# Side-chain replacements in an antibody Fv against a putative NADH dehydrogenase-like protein

The binder covered a patch near the N-terminus of a putative NADH dehydrogenase-like protein from Candidatus Promineifilum. This surface ran from a helix, through a loop, to an exposed strand, with acidic side chains and further strands nearby.

Target (possibly a single domain): MNGPNYLERAETILAQWLGELTRPQANRINVAIEAADLLPAIHALVDARWGYLAAITGLDPGEATGALWVLYHFAEGAAVVTLQVTVPREQPVVPTIRDLIPLAGIYEQELGEVLGVGISGAPVGGRLFLPDDWPDDVYPLRKEFQPA

Starting Fv: VH: QVQLVQSGAEVKKPGSSVKVSCKASGGTFSSSYMSWVRQAPGQGLEWMGWINPVLGYANYAQKFQGRVIITADESSNTAYMELNSLKSEDTAVYYCAKPLSRIDDDGTITILFVMDIWGQGTMVTVSS VL: DIVLTQTPLSLPVSLGDQASISCRSSQSLLTSSGNNFLHWYLQKPGQSPKLLIYKASNRLSGVPDRFSGSGSGTDFTLKISRVEAEDLGVYFCSQTLRALPITFGAGTKLELK

Predicted structure:
Amino acid sequence: MNGPNYLERAETILAQWLGELTRPQANRINVAIEAADLLPAIHALVDARWGYLAAITGLDPGEATGALWVLYHFAEGAAVVTLQVTVPREQPVVPTIRDLIPLAGIYEQELGEVLGVGISGAPVGGRLFLPDDWPDDVYPLRKEFQPA
Amino acid sequence: QVQLVQSGAEVKKPGSSVKVSCKASGGTFSSSYMSWVRQAPGQGLEWMGWINPVLGYANYAQKFQGRVIITADESSNTAYMELNSLKSEDTAVYYCAKPLSRIDDDGTITILFVMDIWGQGTMVTVSS
Amino acid sequence: DIVLTQTPLSLPVSLGDQASISCRSSQSLLTSSGNNFLHWYLQKPGQSPKLLIYKASNRLSGVPDRFSGSGSGTDFTLKISRVEAEDLGVYFCSQTLRALPITFGAGTKLELK
Repeated sequence: MNGPNYLERAETILAQWLGELTRPQANRINVAIEAADLLPAIHALVDARWGYLAAITGLDPGEATGALWVLYHFAEGAAVVTLQVTVPREQPVVPTIRDLIPLAGIYEQELGEVLGVGISGAPVGGRLFLPDDWPDDVYPLRKEFQPA
Repeated sequence: QVQLVQSGAEVKKPGSSVKVSCKASGGTFSSSYMSWVRQAPGQGLEWMGWINPVLGYANYAQKFQGRVIITADESSNTAYMELNSLKSEDTAVYYCAKPLSRIDDDGTITILFVMDIWGQGTMVTVSS
Repeated sequence: DIVLTQTPLSLPVSLGDQASISCRSSQSLLTSSGNNFLHWYLQKPGQSPKLLIYKASNRLSGVPDRFSGSGSGTDFTLKISRVEAEDLGVYFCSQTLRALPITFGAGTKLELK
């Protein structure tokens, strides 16, 4: 584990939001970010030129939680910083980040199609991932999904 | 189980510097952060900054930016807080403290940045 | 900075009384995951602060169950169901929703009448 000081820089950039953090591995941190703080936190990473957005993923931790997780994965070298946004399962919405990171639009559309997370401030578009005849309001990455 | 032992009291003149040490024993230093907090006599608590001792990088409250240097020596399990350009209002007890942390079965570390374990405090008196 | 306002600043009690201490935050400390990043400490005379309750209502291991925390958002309460002599001292609330800086209330001194 001899990488440069990438995680050290990320912790400094994100310091105001580090009330709680998780380290799944030595080269990874997970930081819980409120939806209202997402754009400021990503703006801070972009301004510091810390890595790049590698993916946006959605995670369903189970119906009992009442929530969904939206994960923004940033990478620099072997280091990974994940911003975790928790949204209510019944009205799951995150703001678009595409004004800061234009390529995020593709990830955001995937999130909406497969997990049903709304992207506020994003243009409305057709499907990119699921078939056109896929049923509305059926989200294959949710825990309750049962294939026909 | 983890104990934090700080260096002894100091009397300083205005304009000088002080360096307080905080040695951890009975636990792992490398999986934990260290905060510094001060308390002027009869006053409340004021957070100064924290360090990740493995990474060696510190973050400071804006009020102290430029005057405080927080460092760590992982090999001796010791953190340090240096405060420069001392003024009479810097007279206080200075504490080091560790966050509440947990290691899960899969090796995941979760850190909540409250102050769980505190050092005994170091009185720093600044007087002419 | 998030300002925490504690009331009362001084709380005289008799042993065995119930005590109640309020902490009000200048902004909500409730996260979307349902956590309130408000914590309570006790500082006994001549001692370091000791964490009692984290995330509004979670007692740290070893803290007696006569201590309970409640509240959400901006308004929080620490209660002691039956005050004992060892409970005397200054109680501080603290928030860690914004870690630069972490902030504290001014304290509530729990003292004998």

All structures and effects on binding were computed with a model, and none was measured. Numbering is sequential along each chain rather than by an antibody scheme. Binder residues are labelled heavy or light, and unlabelled residues are the target's.

At the start, heavy CDR-H2 lay against the helix, while CDR-H3 made backbone hydrogen bonds with G19, L21 and R23. The light chain reached Q16, E20, E34, D37 and T86. Each candidate was compared with the working design, the best one up to that point.

## 1. Heavy Y33->I + heavy P53->I + light A99->L

Heavy Y33 in CDR-H1 hydrogen-bonded to E11 and rested against L21, heavy P53 had no lasting contact, and light A99 in CDR-L3 shared a backbone hydrogen bond with Q16.

The combination was predicted to be tolerated, without a gain, and was set aside. Neither isoleucine engaged the target. Light L99 kept the backbone bond and reached L18, and light S33 gained a bond to T86. Gains and losses may have cancelled.

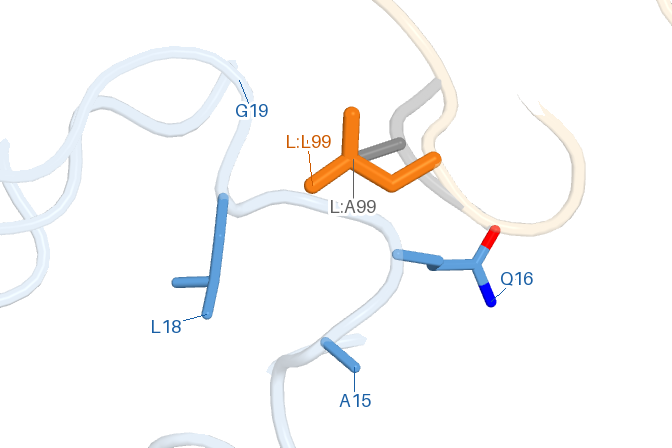
Light A99->L near target Q16 and L18, with the old side chain in gray, the new one in orange and target residues in blue. Only one of the repeated predictions is pictured each time, with dashes for its possible hydrogen bonds; the text counts only contacts that most of the models share.

## 2. Light S33->H

Light S33 in CDR-L1 only grazed T86.

By the score, histidine was level with serine, so serine stayed. The ring lay against A32, Q84, V85 and T86, and hydrogen-bonded to T86 and the backbone of I33. Burying a polar ring may have cost about as much as these contacts returned.

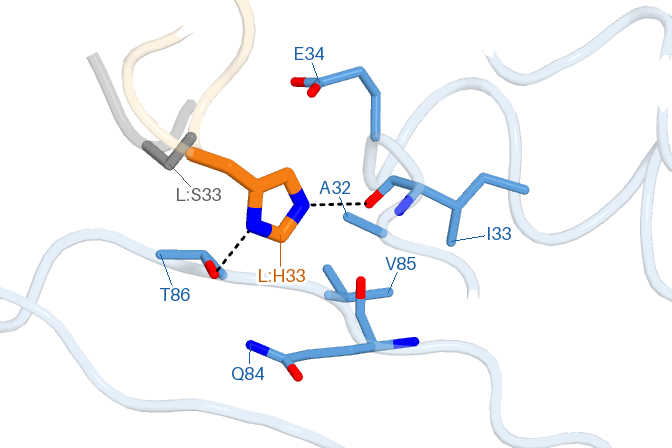
Light S33->H beside target A32, I33, Q84, V85 and T86.

## 3. Light A99->V

The alanine's link to the target was its backbone hydrogen bond with Q16.

Valine was computed to be neutral and was not adopted. It leaned against Q16, but the bond disappeared, suggesting that the interface depended little on that bond.

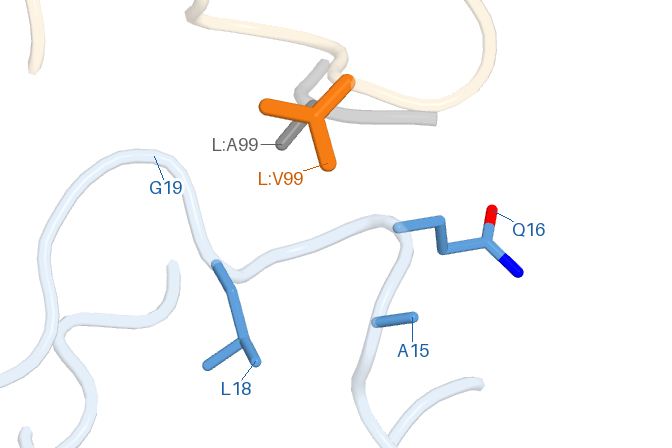
Light A99->V near target A15, Q16 and L18.

## 4. Light T31->Y

Light T31 in CDR-L1 sat against E34.

This candidate was inferior by the score and was dropped. The tyrosine spread across A32, I33 and E34 and hydrogen-bonded to the backbone of A32, I33 and Q84. Those added contacts did not explain the decline, though fitting so large a ring may have strained the loop.

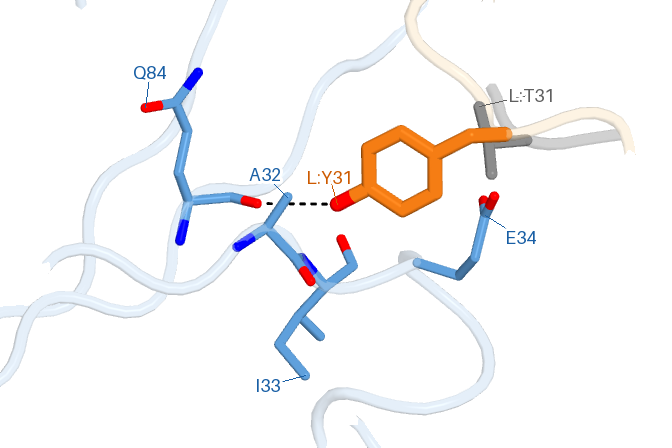
Light T31->Y with target A32, I33, E34 and Q84.

## 5. Heavy Y57->W

Heavy Y57 in CDR-H2 lay on the helix at E8 and T12.

Tryptophan was predicted to be tolerated but no better, leaving tyrosine in place. The indole covered R9 and T12, and heavy N52 gained a hydrogen bond to E11. Either aromatic ring appeared able to cover this helix face.

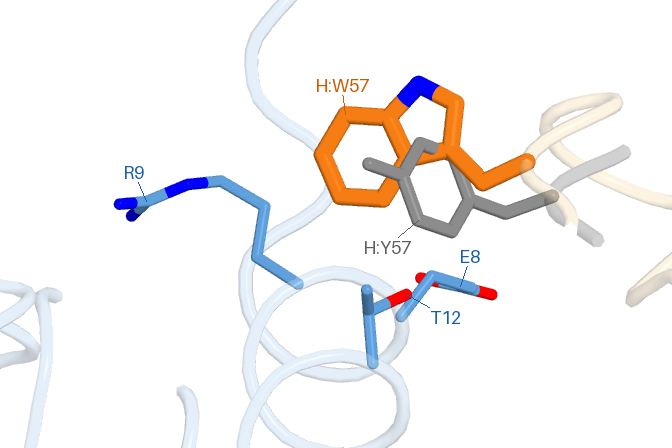
Heavy Y57->W beside target E8, R9 and T12.

## 6. Heavy F113->Y

Heavy F113 in CDR-H3 nestled against L18 and L21, with its backbone hydrogen-bonded to G19.

The replacement was computed to be favorable and entered the working design. Tyrosine preserved those interactions and added a hydrogen bond to E11. Elsewhere, heavy V54 met E8 and light A99 lost its bond to Q16. The ring probably still suited the leucines, while its hydroxyl offered the nearby carboxylate a partner.

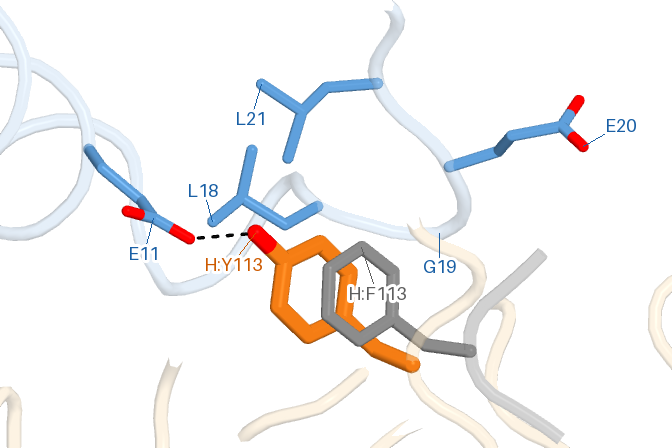
Heavy F113->Y among target E11, L18, G19 and L21.

## 7. Heavy Y33->F + heavy N59->D + heavy L112->K

Heavy Y33 now hydrogen-bonded to T12 and to the backbone of E11 and T12. Heavy N59 brushed A15, and heavy L112 rested on E20.

Together the replacements were predicted to be damaging, and none was kept. Heavy F33 touched E11 without hydrogen bonding, and heavy D59 had no stable contact. Heavy K112 formed no salt bridge with E20, instead meeting L18 and the G19 backbone. The backbone bonds to R23 and L21 now came from heavy T108 and T110, so CDR-H3 had apparently slipped along the strand. No single replacement could be blamed.

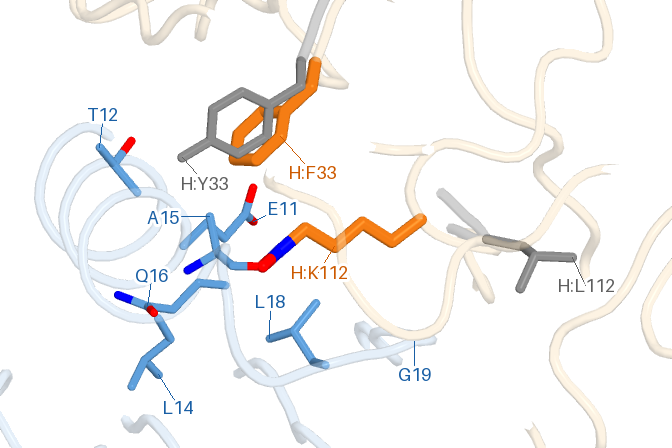
Heavy L112->K and heavy Y33->F near target E11, T12, L18 and G19.

## 8. Heavy L55->N + heavy L112->F + light S32->N

Heavy L55 in CDR-H2 touched N5, E8 and R9, and heavy L112 touched E20. Light S32 in CDR-L1 held E34 through both backbone and side chain, and hydrogen-bonded to the T86 backbone.

The score placed this candidate far below the working design, and it was discarded. Heavy N55 only skimmed the helix, while heavy F112 stayed on E20. Light N32 lost the side-chain bond to E34, heavy Y113 lost its bond to E11, and heavy T110 left T22. Loosening both glutamate contacts may have contributed, but the causes were not separated.

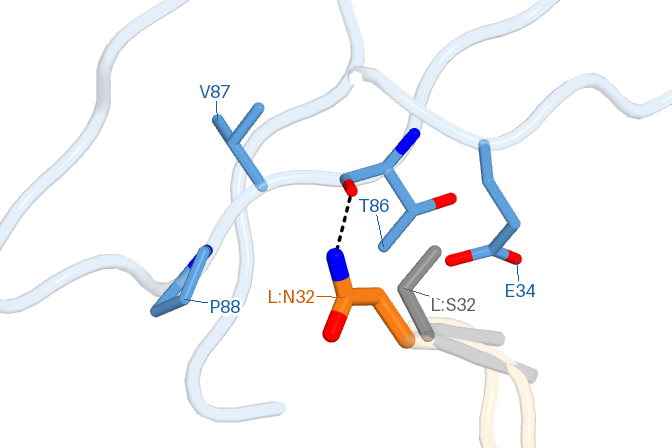
Light S32->N next to target E34 and T86.

## 9. Light S33->A

Light S33 still had only a glancing contact with T86.

Alanine made no appreciable computed difference and was not carried forward. It grazed T86 too, although heavy N52 lost a bond to the E8 backbone and heavy L112 left E20. With serine, histidine and alanine all comparable, the position seemed permissive.

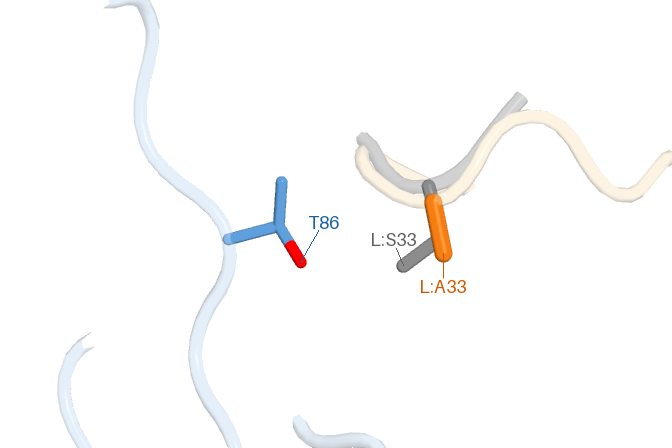
Light S33->A beside target T86.

## 10. Heavy L55->F

The leucine lay against N5, E8 and R9 at the start of the helix.

Phenylalanine was predicted to be tolerated, and the working design stayed as it was. The ring touched N5 and E8. Heavy W50, heavy N59 and light A99 gained contacts in the A15 to L18 loop, while heavy N52 and Y113 lost hydrogen bonds to the helix. The net effect was perhaps an even trade.

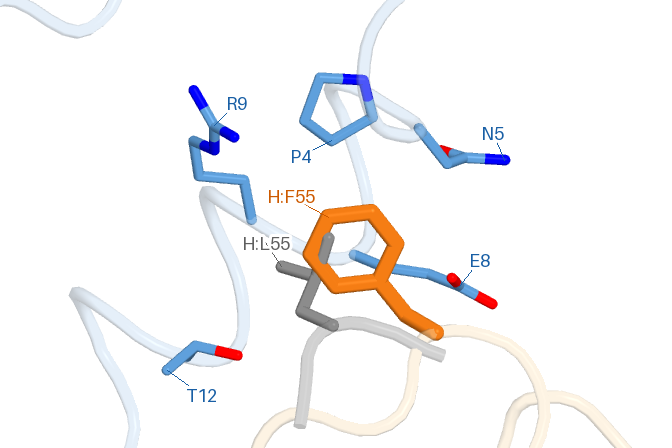
Heavy L55->F near target N5, E8 and R9.

## 11. Light S32->L

Light S32 bridged E34 and the T86 backbone with hydrogen bonds.

Leucine was computed to be unfavorable and was rejected. It retained its backbone bond to E34 and still touched T86, but the other bonds vanished. Heavy Y113 also lost its bond to E11, while heavy Y33 reached L18. This polar spot probably needed serine's small hydroxyl, which neither leucine nor the earlier asparagine had fully replaced.

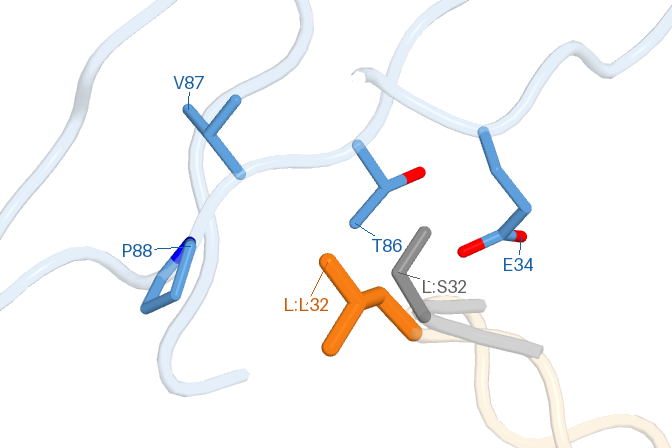
Light S32->L next to target E34 and T86.

## 12. Heavy I111->N + heavy Y113->F + light L100->N

Heavy I111 lay against L21 and paired with its backbone. Heavy Y113 engaged E11, L18, G19 and L21, and light L100 in CDR-L3 leaned on Q16.

This set was predicted to be severely damaging and went no further. The binder shifted on the target: heavy N111 lost contact, heavy F113 kept only L18, and light N100 scarcely reached Q16. CDR-H2 lost helix contacts, while light T31 and S33 bonded to E20. Phenylalanine had already proved inferior by the score, and a polar side chain beside L21 may have further unsettled the strand pairing, though this was not tested alone.

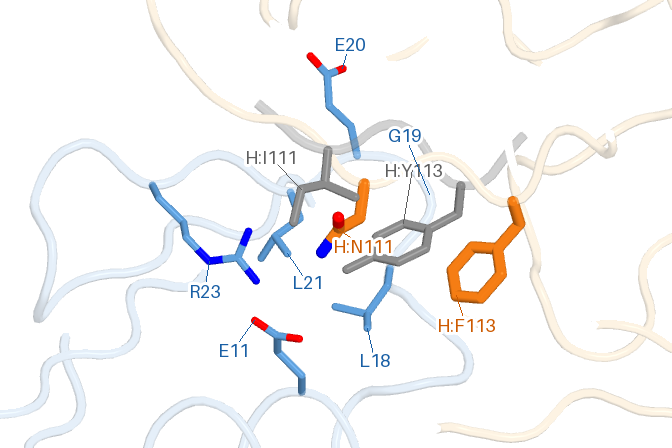
Heavy Y113->F and heavy I111->N with target E11, L18, G19 and L21.

## 13. Heavy Y33->V

Heavy Y33 sat against E11, hydrogen-bonding to its backbone and to T12.

Valine was superior by the score and joined the working design. It hardly reached E11, but heavy Y113 now lay against that glutamate, and heavy N52 bonded to it instead of the E8 backbone. Heavy L112 left E20. Removing the ring plausibly let the neighbors settle around E11. Isoleucine had brought no gain here, but it came with other replacements and before heavy Y113 was present.

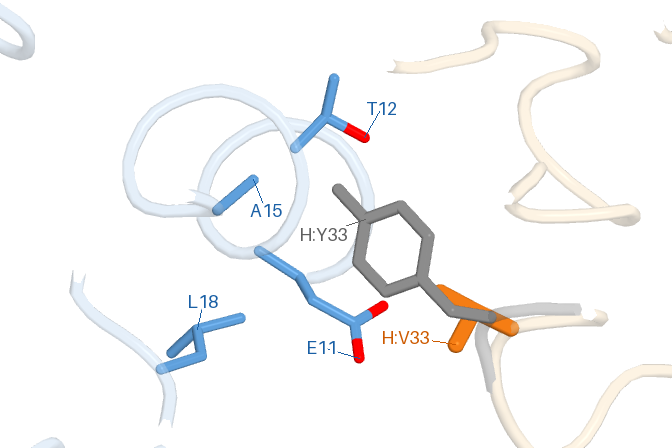
Heavy Y33->V near target E11, T12 and L18.

## 14. Light T96->S

Light T96 in CDR-L3 made only faint contact with L18 and G19.

The prediction was essentially unchanged, so threonine remained. Serine made the same faint contacts, suggesting that the methyl group contributed little.

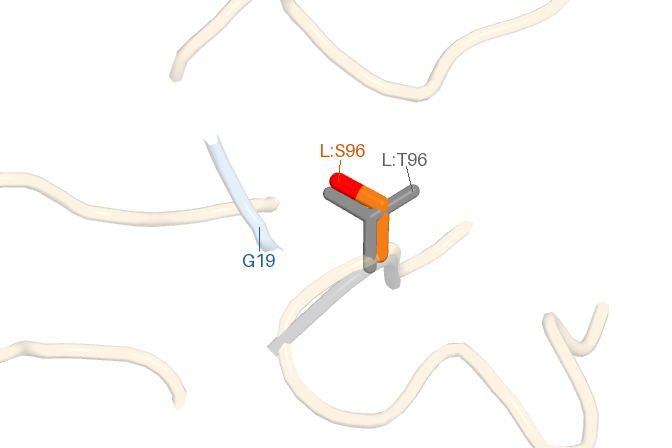
Light T96->S beside target G19.

## 15. Heavy L55->G + heavy A58->V + light T31->S

Heavy L55 touched E8 and R9, heavy A58 had no persistent contact, and light T31 rested on E34.

The combination was predicted to be advantageous and became the working design. The new residues only brushed the target: heavy G55 at N5, heavy V58 at T12 and light S31 at E34. However, heavy Y57 gained contact with E8 and R9, and heavy N59 with T12, while heavy T110 left E20. CDR-H2 seemed to fit the helix more closely, although this candidate could not assign the credit.

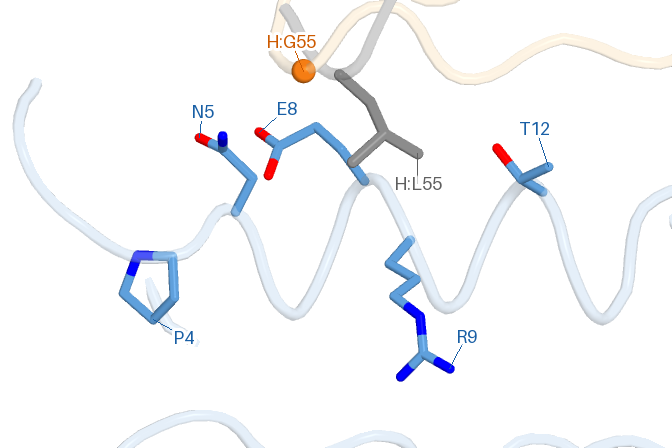
Heavy L55->G near target N5, E8, R9 and T12.

## 16. Heavy G55->L

Heavy G55 lay just within reach of N5.

Restoring leucine was computed to be unfavorable, so glycine stayed. Leucine pressed against N5, but heavy N59 lost contact with T12. This isolated a benefit from glycine in this background. Its flexibility or lack of bulk may have allowed a loop shape unavailable to leucine and, presumably, to phenylalanine or asparagine.

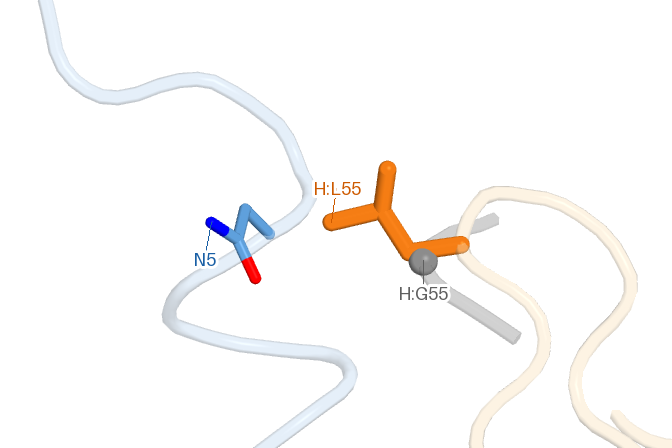
Heavy G55->L beside target N5.

## 17. Light L100->T

Light L100 rested against Q16.

Threonine was predicted to be tolerated without improvement and was not retained. It touched both A15 and Q16, so a smaller, partly polar side chain apparently served this loop equally well.

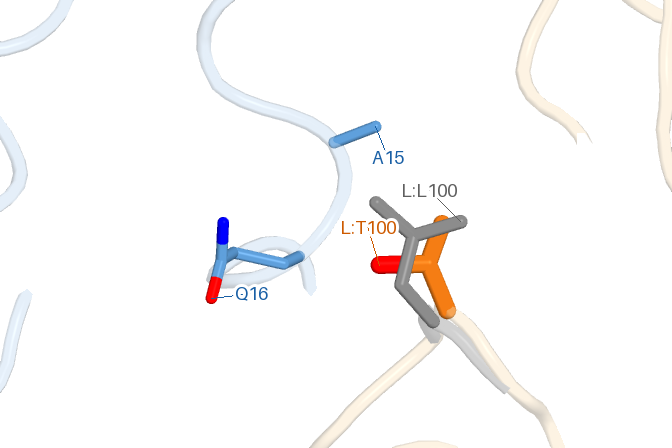
Light L100->T near target A15 and Q16.

## The final design and what the target favors

The best design was candidate 15, carrying heavy Y33->V + heavy L55->G + heavy A58->V + heavy F113->Y + light T31->S. It was far superior to the start by the score, and its modelled interface was confident.

Final Fv: VH: QVQLVQSGAEVKKPGSSVKVSCKASGGTFSSSVMSWVRQAPGQGLEWMGWINPVGGYVNYAQKFQGRVIITADESSNTAYMELNSLKSEDTAVYYCAKPLSRIDDDGTITILYVMDIWGQGTMVTVSS VL: DIVLTQTPLSLPVSLGDQASISCRSSQSLLSSSGNNFLHWYLQKPGQSPKLLIYKASNRLSGVPDRFSGSGSGTDFTLKISRVEAEDLGVYFCSQTLRALPITFGAGTKLELK

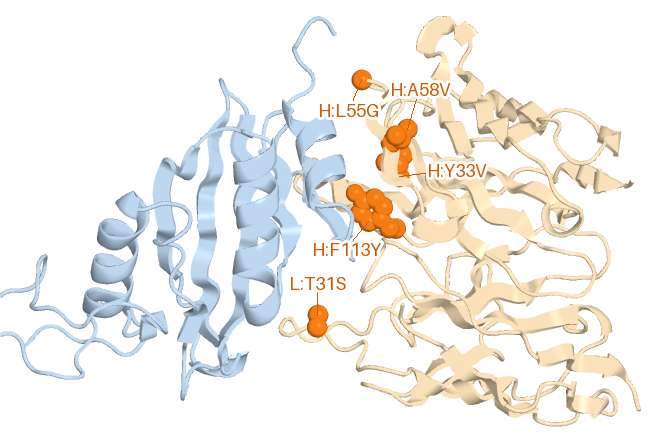
The whole final complex, with the target in pale blue, the binder in pale orange and side chains that differ from the start as orange spheres.

The predictions favored a CDR-H3 that paired with the target's backbone, through heavy I109 at R23, heavy I111 at L21 and heavy Y113 at G19. Tyrosine suited heavy 113, apparently by covering L18 and L21 while hydrogen-bonding to E11. Along the helix, they favored a small valine at heavy 33 and glycine at heavy 55, with either tyrosine or tryptophan at heavy 57 and heavy N52 positioned to bond with E11.

On the light chain, the predictions favored serine at light 32 for E34 and a compact residue at light 31. The salt bridges from light K55 to E20 and light R98 to D37 were present at both start and finish, but were never tested. Light 33, 96, 99 and 100 allowed some variation.

The predictions argued against tyrosine at light 31, leucine at light 32 and combinations that displaced CDR-H3 from the strand. Extra contacts alone did not reliably help, and some of the computed gains came from smaller side chains that seemed to let their neighbors fit.